Engineer: A tyrosine on one strand of the target is touched by both CDR1 and CDR2 of the starting nanobody. The target is a bacterial ABM domain-containing protein.

Target sequence: MSKVLFTIQYEIKPANRNDYLNVIKELKNLLSLDGIESYNVFEVKGKENHFYEVYKFASEEAYEAFDDDQNERINILINKLNDMTLGTKYTTLYELQIP

Starting nanobody: EVKLVESGGGLVQPGGSLRLSCAASGFNFRKYVMAWYRQTPGKQRDLVADIAMKGRTNYGDSVKGRFTISRDNTKNTVYLQMNSLKPEDTAVYYCTARPPNALNSDPSDRSWGQGTQVTVSS

Predicted starting complex, target first:
């Protein structure tokens, strides 16, 4: 089955960095309990305060079944992220099956 | 054959509210980023709001806190709730869809609806 990555990239203001990291820490803990294969956040080398959130799903079915609206606490944290992030871009990637 | 049909525009007084709807067909709605743009005469289309396949949202600075984008994947519909409307919000509002891995590109590379007029005046 092909794995799926859902990626979110954005910038934050320097003043929000500590609050941002606290939100991400709590979000990661909650998502590891919600059946996602992994959730990781990366900072772009050479571009401070530019981040990629990477959700990894074991299959397309898992990706399509995932519904962040069913967890009130996750939704609250995502709304906090939306208030701190600028220039948000979304990308979904499907694993190629290379023989 | 992507088809996007906007509705819900109209004339409203300052401070009022409107709810726009965009019905989509002809593509796998769940896999697309949906967005609202607006355009005033003589200007480029400006992003109002977008919503990712999994519900994450992004807003233009001038509408943040007043407008709310949402989607219903079971009805293939995206919505824009517009509250506390100002005369500056007067524009034609367009619904658009793009696949999630499309690079930032010319608006001509996207599927667009025909637009719905919103007019905010006393």
């Amino acid at each position: 089955m092909s794995k799926v990555l859902f990626t979110i990239q954005y910038e934050i203001k320097p003043a929000n960095r500590n609050d941002y990291l606290n939100v991400i820490k709590e979000l990661k803990n909650l998502l590891s309990l919600d059946g996602i294969e992994s959730y990781n956040v990366f900072e772009v080398k050479g571009k401070e305060n530019h981040f990629y959130e990477v959700y990894k799903f074991a299959s397309e079915e898992a990706y399509e079944a995932f519904d962040d609206d069913q967890n009130e606490r996750i939704n609250i944290l995502i709304n906090k992220l939306n208030d701190m992030t600028l220039g948000t871009k979304y990308t979904t990637l499907y694993e190629l099956q290379i023989p | 054959e992507v088809k996007l049909v906007e509705s819900g525009g109209g004339l409203v007084q300052p401070g009022g509210s409107l709810r726009l709807s965009c019905a989509a067909s002809g593509f796998n709605f769940r896999k697309y980023v949906m967005a609202w743009y607006r355009q005033t005469p003589g200007k480029q289309r400006d992003l109002v709001a977008d919503i990712a396949m999994k519900g994450r949202t992004n807003y233009g600075d001038s509408v943040k806190g007043r407008f709310t984008i949402s989607r219903d994947n079971t009805k293939n519909t995206v919505y824009l709730q517009m509250n506390s409307l100002k005369p500056e919000d007067t524009a034609v509002y367009y619904c658009t869809a793009r696949p999630p891995n499309a690079l930032n590109s010319d608006p001509s590379d996207r599927s667009w609806g025909q637009g719905t007029q919103v007019t905010v005046s006393s």

How does the binder sit?

Analyst: That tyrosine is Y90, numbering each chain sequentially rather than by an antibody scheme. Binder residues V33, A52 and R56 lie against it, while M53 and K54 meet an aromatic patch around target F6. The structures and the direction of every binding change are computed predictions, unconfirmed by measurement.

Engineer: The first step is N101→S, in CDR3. How does it fare?

Analyst: It ranks far worse than the start, which remains the current lead. Binder N101 only grazes target T92, yet with serine the complex has no reliable predicted arrangement. So faint a contact does not explain the loss, though asparagine may help shape the loop.

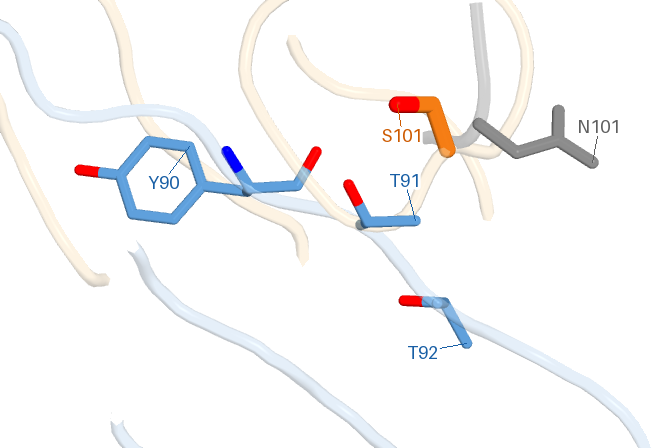
N101→S laid onto the earlier design's pose, with the old side chain gray, the new one orange and target Y90, T91 and T92 blue. In every panel, a dashed line is a polar contact in that particular model; only those that persist from model to model count as bonds in the text.

Engineer: What about N104→D, in the same loop?

Analyst: The calculation favors it, and it becomes the current lead. Where asparagine hardly reaches target K89, aspartate rests against it and hydrogen-bonds to the backbone of Y90. A negative charge plausibly suits the neighboring lysine. Among other shifts, binder R30 gains a salt bridge to target D67.

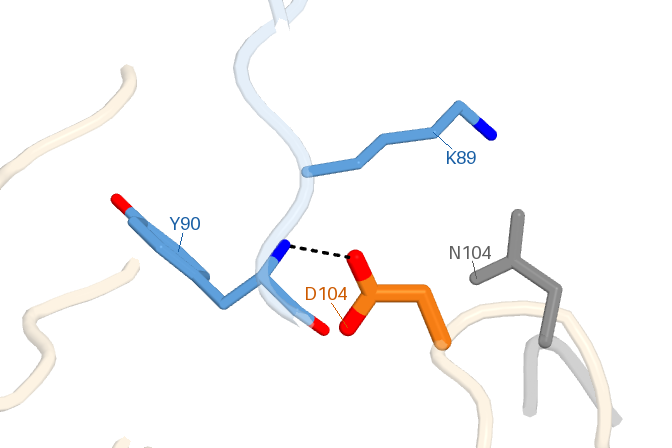
N104→D beside target K89 and Y90, with the old binder laid onto the new pose.

Engineer: The next step pairs R56→G in CDR2 with R98→Q in CDR3.

Analyst: The pair is strongly disfavored, and the binder can no longer be placed with confidence. In the current lead, R56 touches target I8, L81 and Y90, forms a salt bridge with E53 and hydrogen-bonds to N82. Binder R98 bonds to the backbone of target Y90. Both arginines go at once, so neither can take the blame alone.

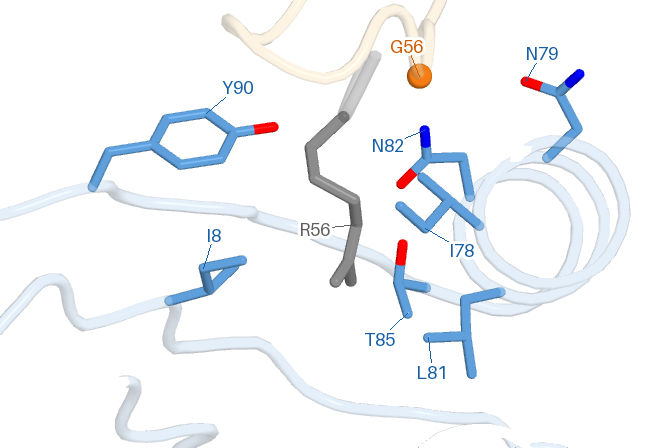
R56→G among target I8, I78, L81, N82 and Y90.

Engineer: And A52→K, in CDR2?

Analyst: That ranks far worse. The binder's alanine sets its methyl group against target Y90, and no dependable pose emerges with lysine. A long, charged chain probably has no room there.

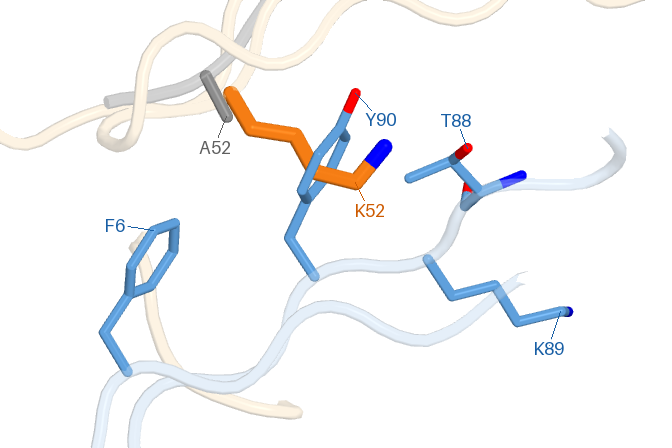
A52→K laid onto the earlier design's pose, near target F6, K89 and Y90.

Engineer: Next door, what does M53→V do?

Analyst: The ranking hardly moves, so methionine stays. It lies against target F6, F57, Y63 and F66, whereas the shorter valine keeps F6 and F66 and picks up D67. The aromatic patch seems to accept either hydrophobic side chain.

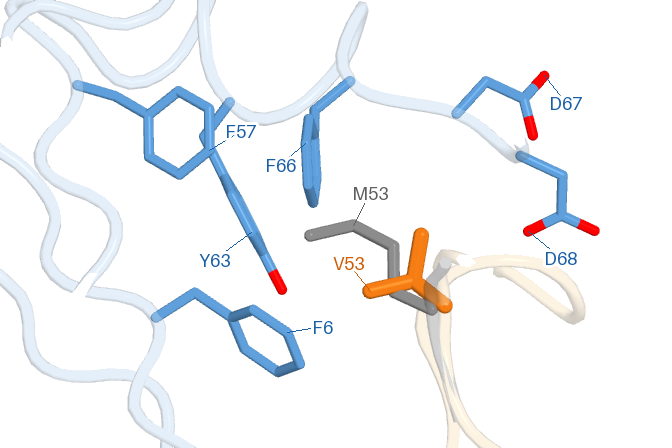
M53→V with target F6, F57, Y63, F66 and D67.

Engineer: How about T57→E, also in CDR2?

Analyst: It comes out about level and is not kept. Threonine hydrogen-bonds to target N82 through both side chain and backbone. Glutamate loses the side-chain bond but keeps the backbone bond and the packing, which may be what matters most here.

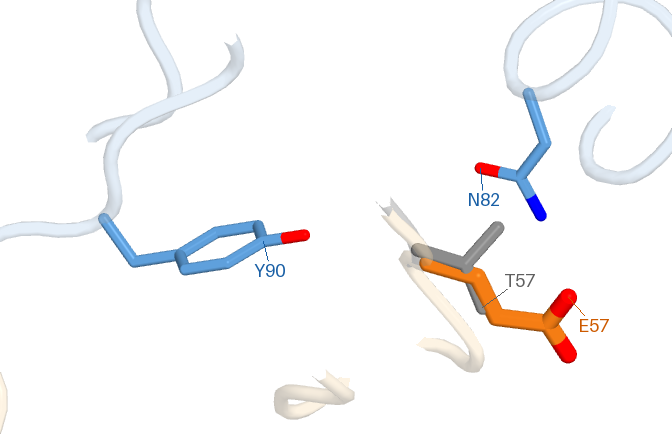
T57→E beside target N82 and Y90.

Engineer: Suppose the only mutation is R56→W.

Analyst: Then the design ranks worse. Tryptophan still touches target I8 and Y90 and adds F6 and I78, but it gives up L81, the salt bridge to E53 and the hydrogen bond to N82. Arginine offers a hydrocarbon stem with a charged tip, and an aromatic ring appears to replace only the stem.

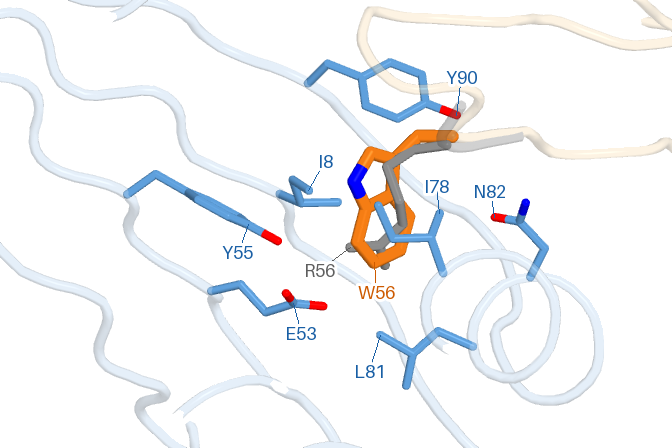
R56→W among target I8, E53, I78, N82 and Y90.

Engineer: What happens with A52→I and D104→K together?

Analyst: The calculation heavily disfavors them. Isoleucine reaches target F6 as well as Y90, but binder D50 loses its hold on Y90. Lysine at 104 has no stable partner, giving up the contacts with target K89 and the Y90 backbone. Crowding at the tyrosine and repulsion from K89 are both plausible, and this step cannot separate them.

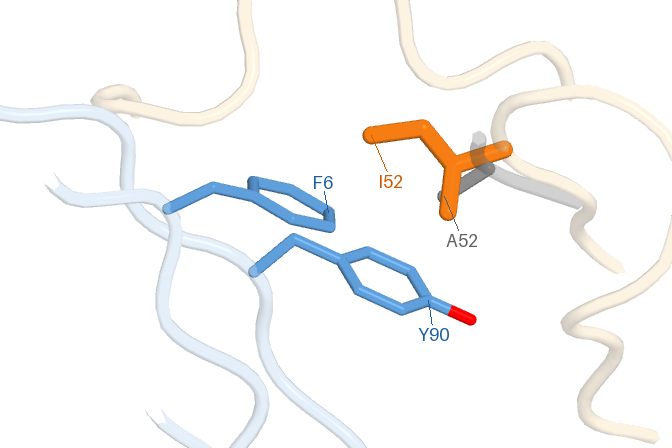
A52→I next to target F6 and Y90.

Engineer: And D50→R, in CDR2?

Analyst: It falls far below the current lead. Binder D50 touches and hydrogen-bonds to target Y90, while the arginine variant has no trustworthy placement. The mutation both lengthens the side chain and reverses its charge, and either could upset the fit around the tyrosine.

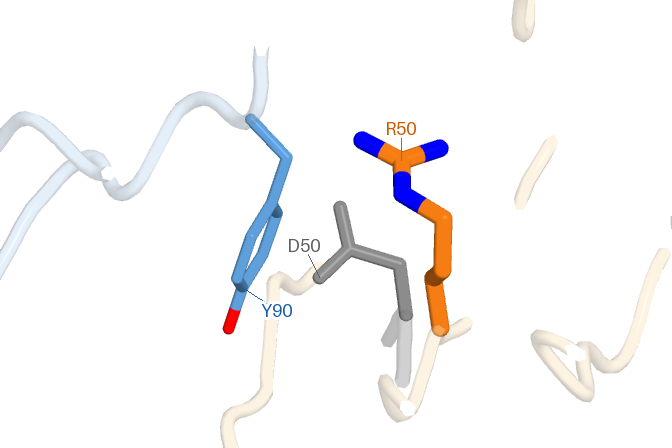
D50→R beside target Y90.

Engineer: Back in CDR3, the next step combines P99→E and R110→W.

Analyst: This ranks better, and both mutations join D104 in the current lead. Neither position has a lasting contact with the target, before or after. Binder P100, however, now settles against target F6, Y90 and T91, while binder R98 loses its bond to the Y90 backbone. The benefit may come indirectly from a change in loop shape, and it cannot be assigned to either mutation.

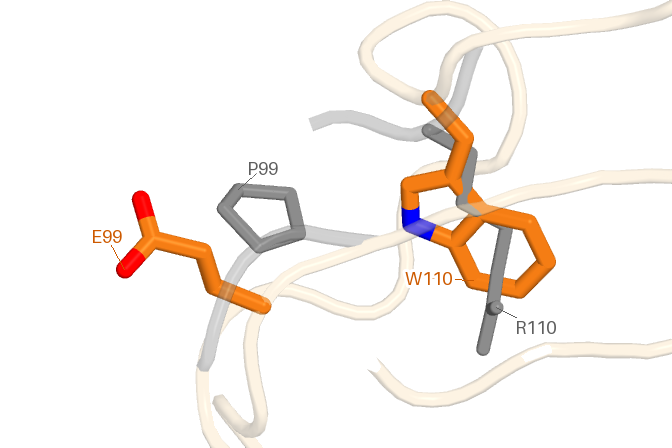
P99→E and R110→W, with no target residue close enough to be drawn.

Engineer: What does P100→L do in that loop?

Analyst: It is disfavored by a wide margin. Leucine keeps target F6 and Y90 but loses proline's contact with T91 and its backbone hydrogen bond with T92. The backbone bond between binder N101 and target Y90 goes too. Proline's rigid ring likely holds CDR3 in line with this strand.

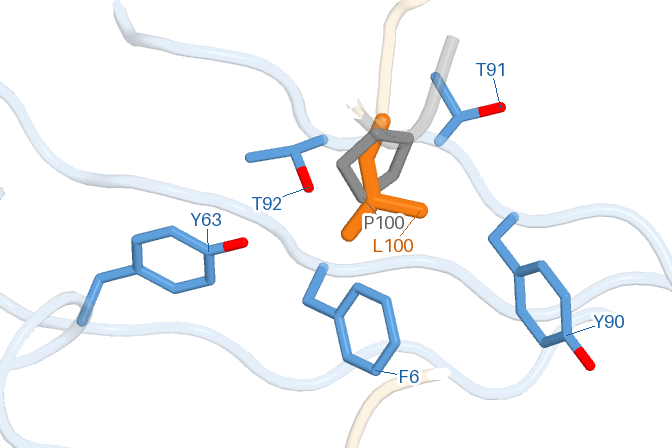
P100→L near target F6, Y90, T91 and T92.

Engineer: How does K54→F, in CDR2, compare?

Analyst: It ranks far better and becomes the current lead. Lysine lies along target Y55 and F66 and forms a salt bridge with D69. Phenylalanine gives up that bridge but keeps both aromatic neighbors and a backbone bond to D68, and its packing extends to F6, I36, D68 and Q70. The ring seems to fill a largely hydrophobic pocket more fully. Meanwhile, binder R30 gains salt bridges to target D68 and D69, so the acidic loop still has a partner.

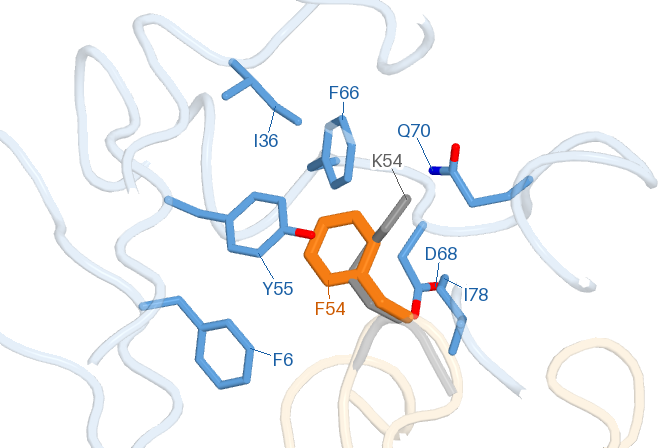
K54→F among target F6, I36, Y55, F66, D68 and Q70.

Engineer: And an aromatic ring in CDR3, with P100→Y?

Analyst: That design ranks far worse. Tyrosine touches target F6, Y90, T91 and T92 just as proline does, but the backbone bond with T92 disappears, and binder V33 comes away from target Y90. As with leucine, the likely problem is backbone geometry, which side-chain contact does not make up for.

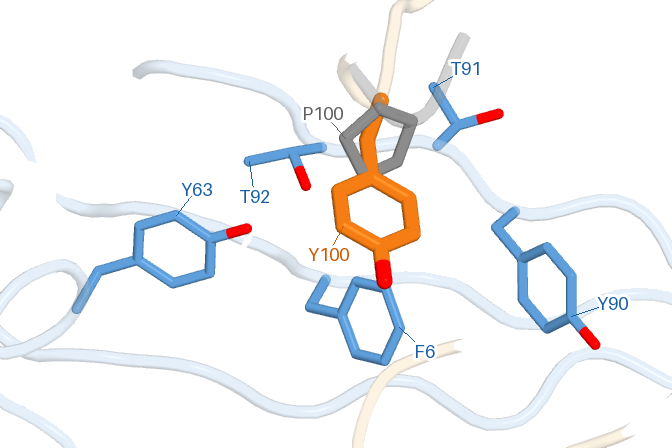
P100→Y near target F6, Y90, T91 and T92.

Engineer: Next come F54→L and R56→F in one step.

Analyst: Together they are disfavored. Leucine at 54 loses target F6 and I36. Phenylalanine at 56 spreads onto target Y55 and I78 and touches E53, but cannot form a salt bridge with it. Binder A102 also loses its backbone bond with target Y90. This step alone does not show which mutation is responsible.

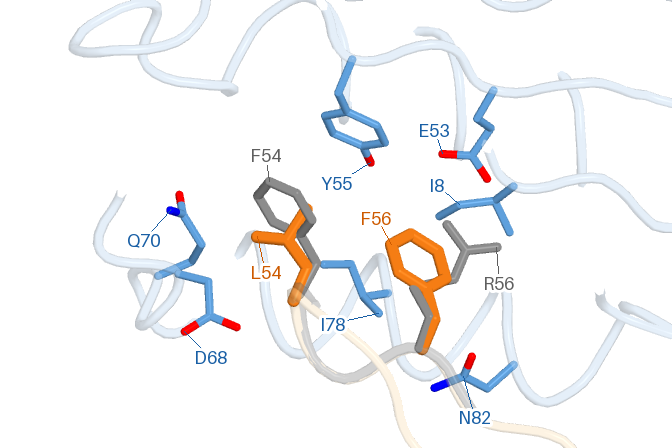
R56→F and F54→L with target I8, E53, Y55, D68, Q70 and I78.

Engineer: Then what about F54→L by itself?

Analyst: It roughly ties with the current lead, which keeps F54. Leucine again loses target F6 and I36 but holds Y55, F66, D68 and Q70, so a smaller hydrophobic group appears sufficient. That points to R56→F as the cost in the previous step, consistent with tryptophan at the same position.

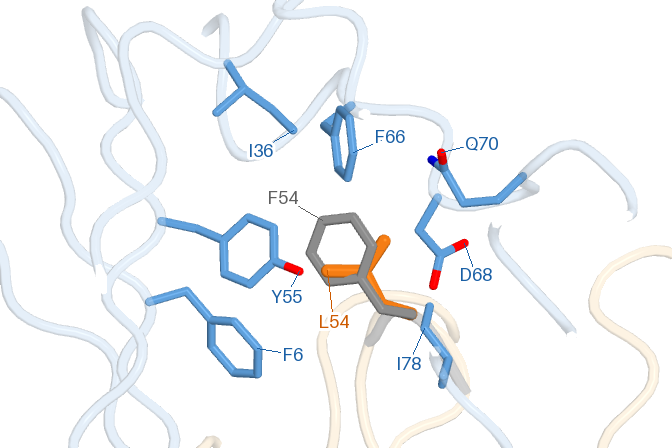
F54→L among target F6, I36, Y55, F66, D68 and Q70.

Engineer: Where does A52→L land?

Analyst: Far behind the current lead. Leucine adds target F6 to alanine's contact with Y90, but binder N73 loses its hydrogen bond to target D68, and binder A102 leaves target K89. Extra bulk here may nudge the binder out of position, which would also fit the lysine and isoleucine variants.

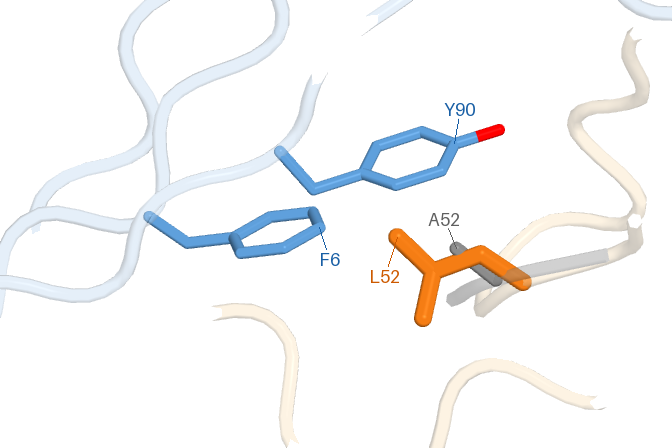
A52→L next to target F6 and Y90.

Engineer: Over in CDR1, what does K31→R do?

Analyst: The calculation is essentially indifferent, and lysine stays. Lysine already rests on target Y63 and E64 and bonds to the backbones of Y63 and F66. Arginine adds a bond to the E64 backbone and a salt bridge with D68. These may bring little because water competes for such polar groups.

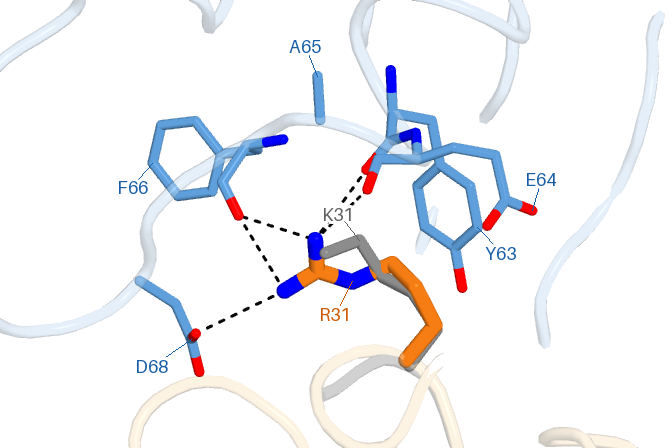
K31→R beside target Y63, E64, F66 and D68.

Engineer: And R56→E, in CDR2?

Analyst: It is strongly disfavored, with no convincing pose. Glutamate would put a negative charge near target E53, arginine's salt-bridge partner, and offer less hydrocarbon to I8, L81 and Y90. That could explain why it costs more than the neutral aromatic replacements.

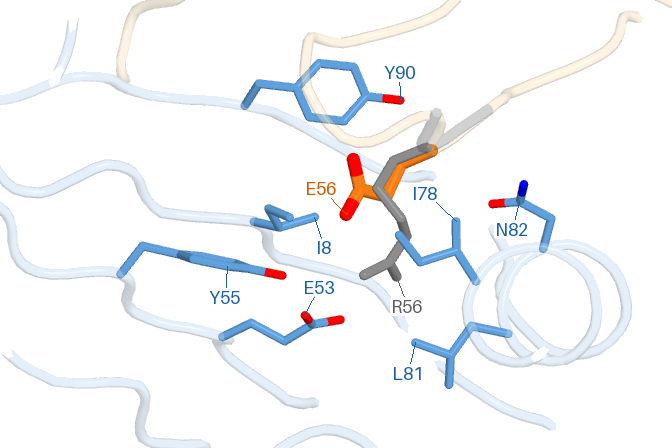
R56→E among target I8, E53, L81 and Y90.

Engineer: What about A52→L combined with A102→S in CDR3?

Analyst: The combination ranks far worse. Serine keeps alanine's contact with target K89 and its backbone pairing with Y90, and trades a bond to T91 for another to Y90. Leucine again reaches target F6, and binder R56 loses its backbone bond to Y90. Since A52→L alone is heavily disfavored, it probably accounts for the result, and serine does not rescue it.

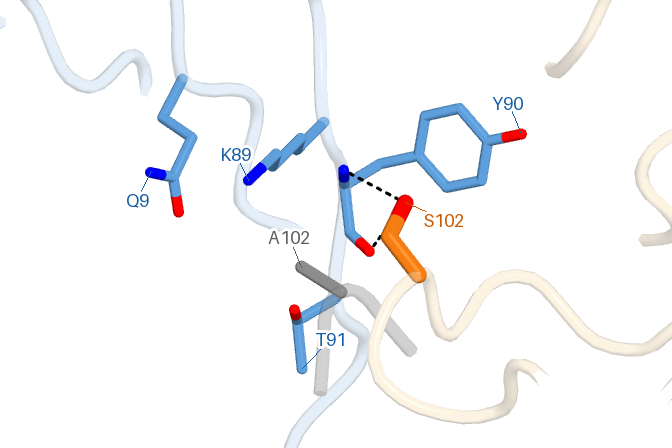
A102→S near target Q9, K89, Y90 and T91.

Engineer: Which design is best overall?

Analyst: The one carrying K54→F, P99→E, N104→D and R110→W. It ranks far better than the start, and its interface is predicted with confidence.

Final sequence: EVKLVESGGGLVQPGGSLRLSCAASGFNFRKYVMAWYRQTPGKQRDLVADIAMFGRTNYGDSVKGRFTISRDNTKNTVYLQMNSLKPEDTAVYYCTAREPNALDSDPSDWSWGQGTQVTVSS

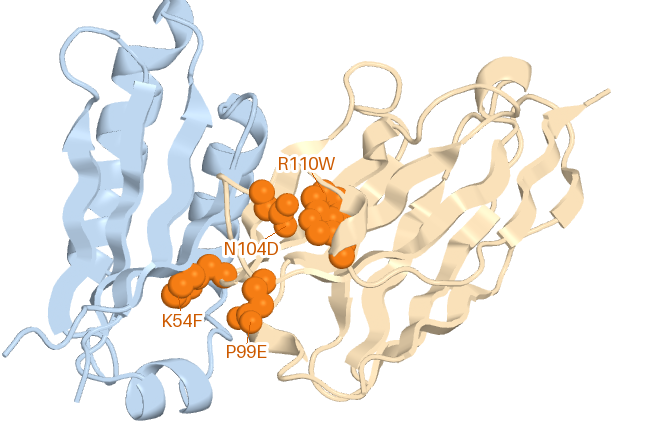
The whole final complex, with the target pale blue, the binder pale orange and the side chains that differ from the start as orange spheres.

Engineer: So what does this target want from a binder?

Analyst: The predictions favor a close fit around target Y90, with a small alanine at binder position 52 and a hydrogen-bonding aspartate at 50. They favor arginine at 56, which combines packing with a salt bridge to target E53, and a hydrophobic residue at 54, phenylalanine or leucine, against target Y55 and F66. Binder R30 supplies positive charge to the target's acidic loop from D67 to D69.

In CDR3, they favor proline at 100 and asparagine at 101, in a stretch whose backbone pairs with the target strand from Y90 to T92. Binder E99 and W110 are favored as a pair, and so is aspartate at 104 on its own, though none of these is a steady contact in the final model. Binder positions 31, 53 and 57 tolerate the mutations tried. The changes to avoid are bulk at 52, charge reversal at 50 or 56, an aromatic ring in place of R56, serine at 101 and replacement of P100.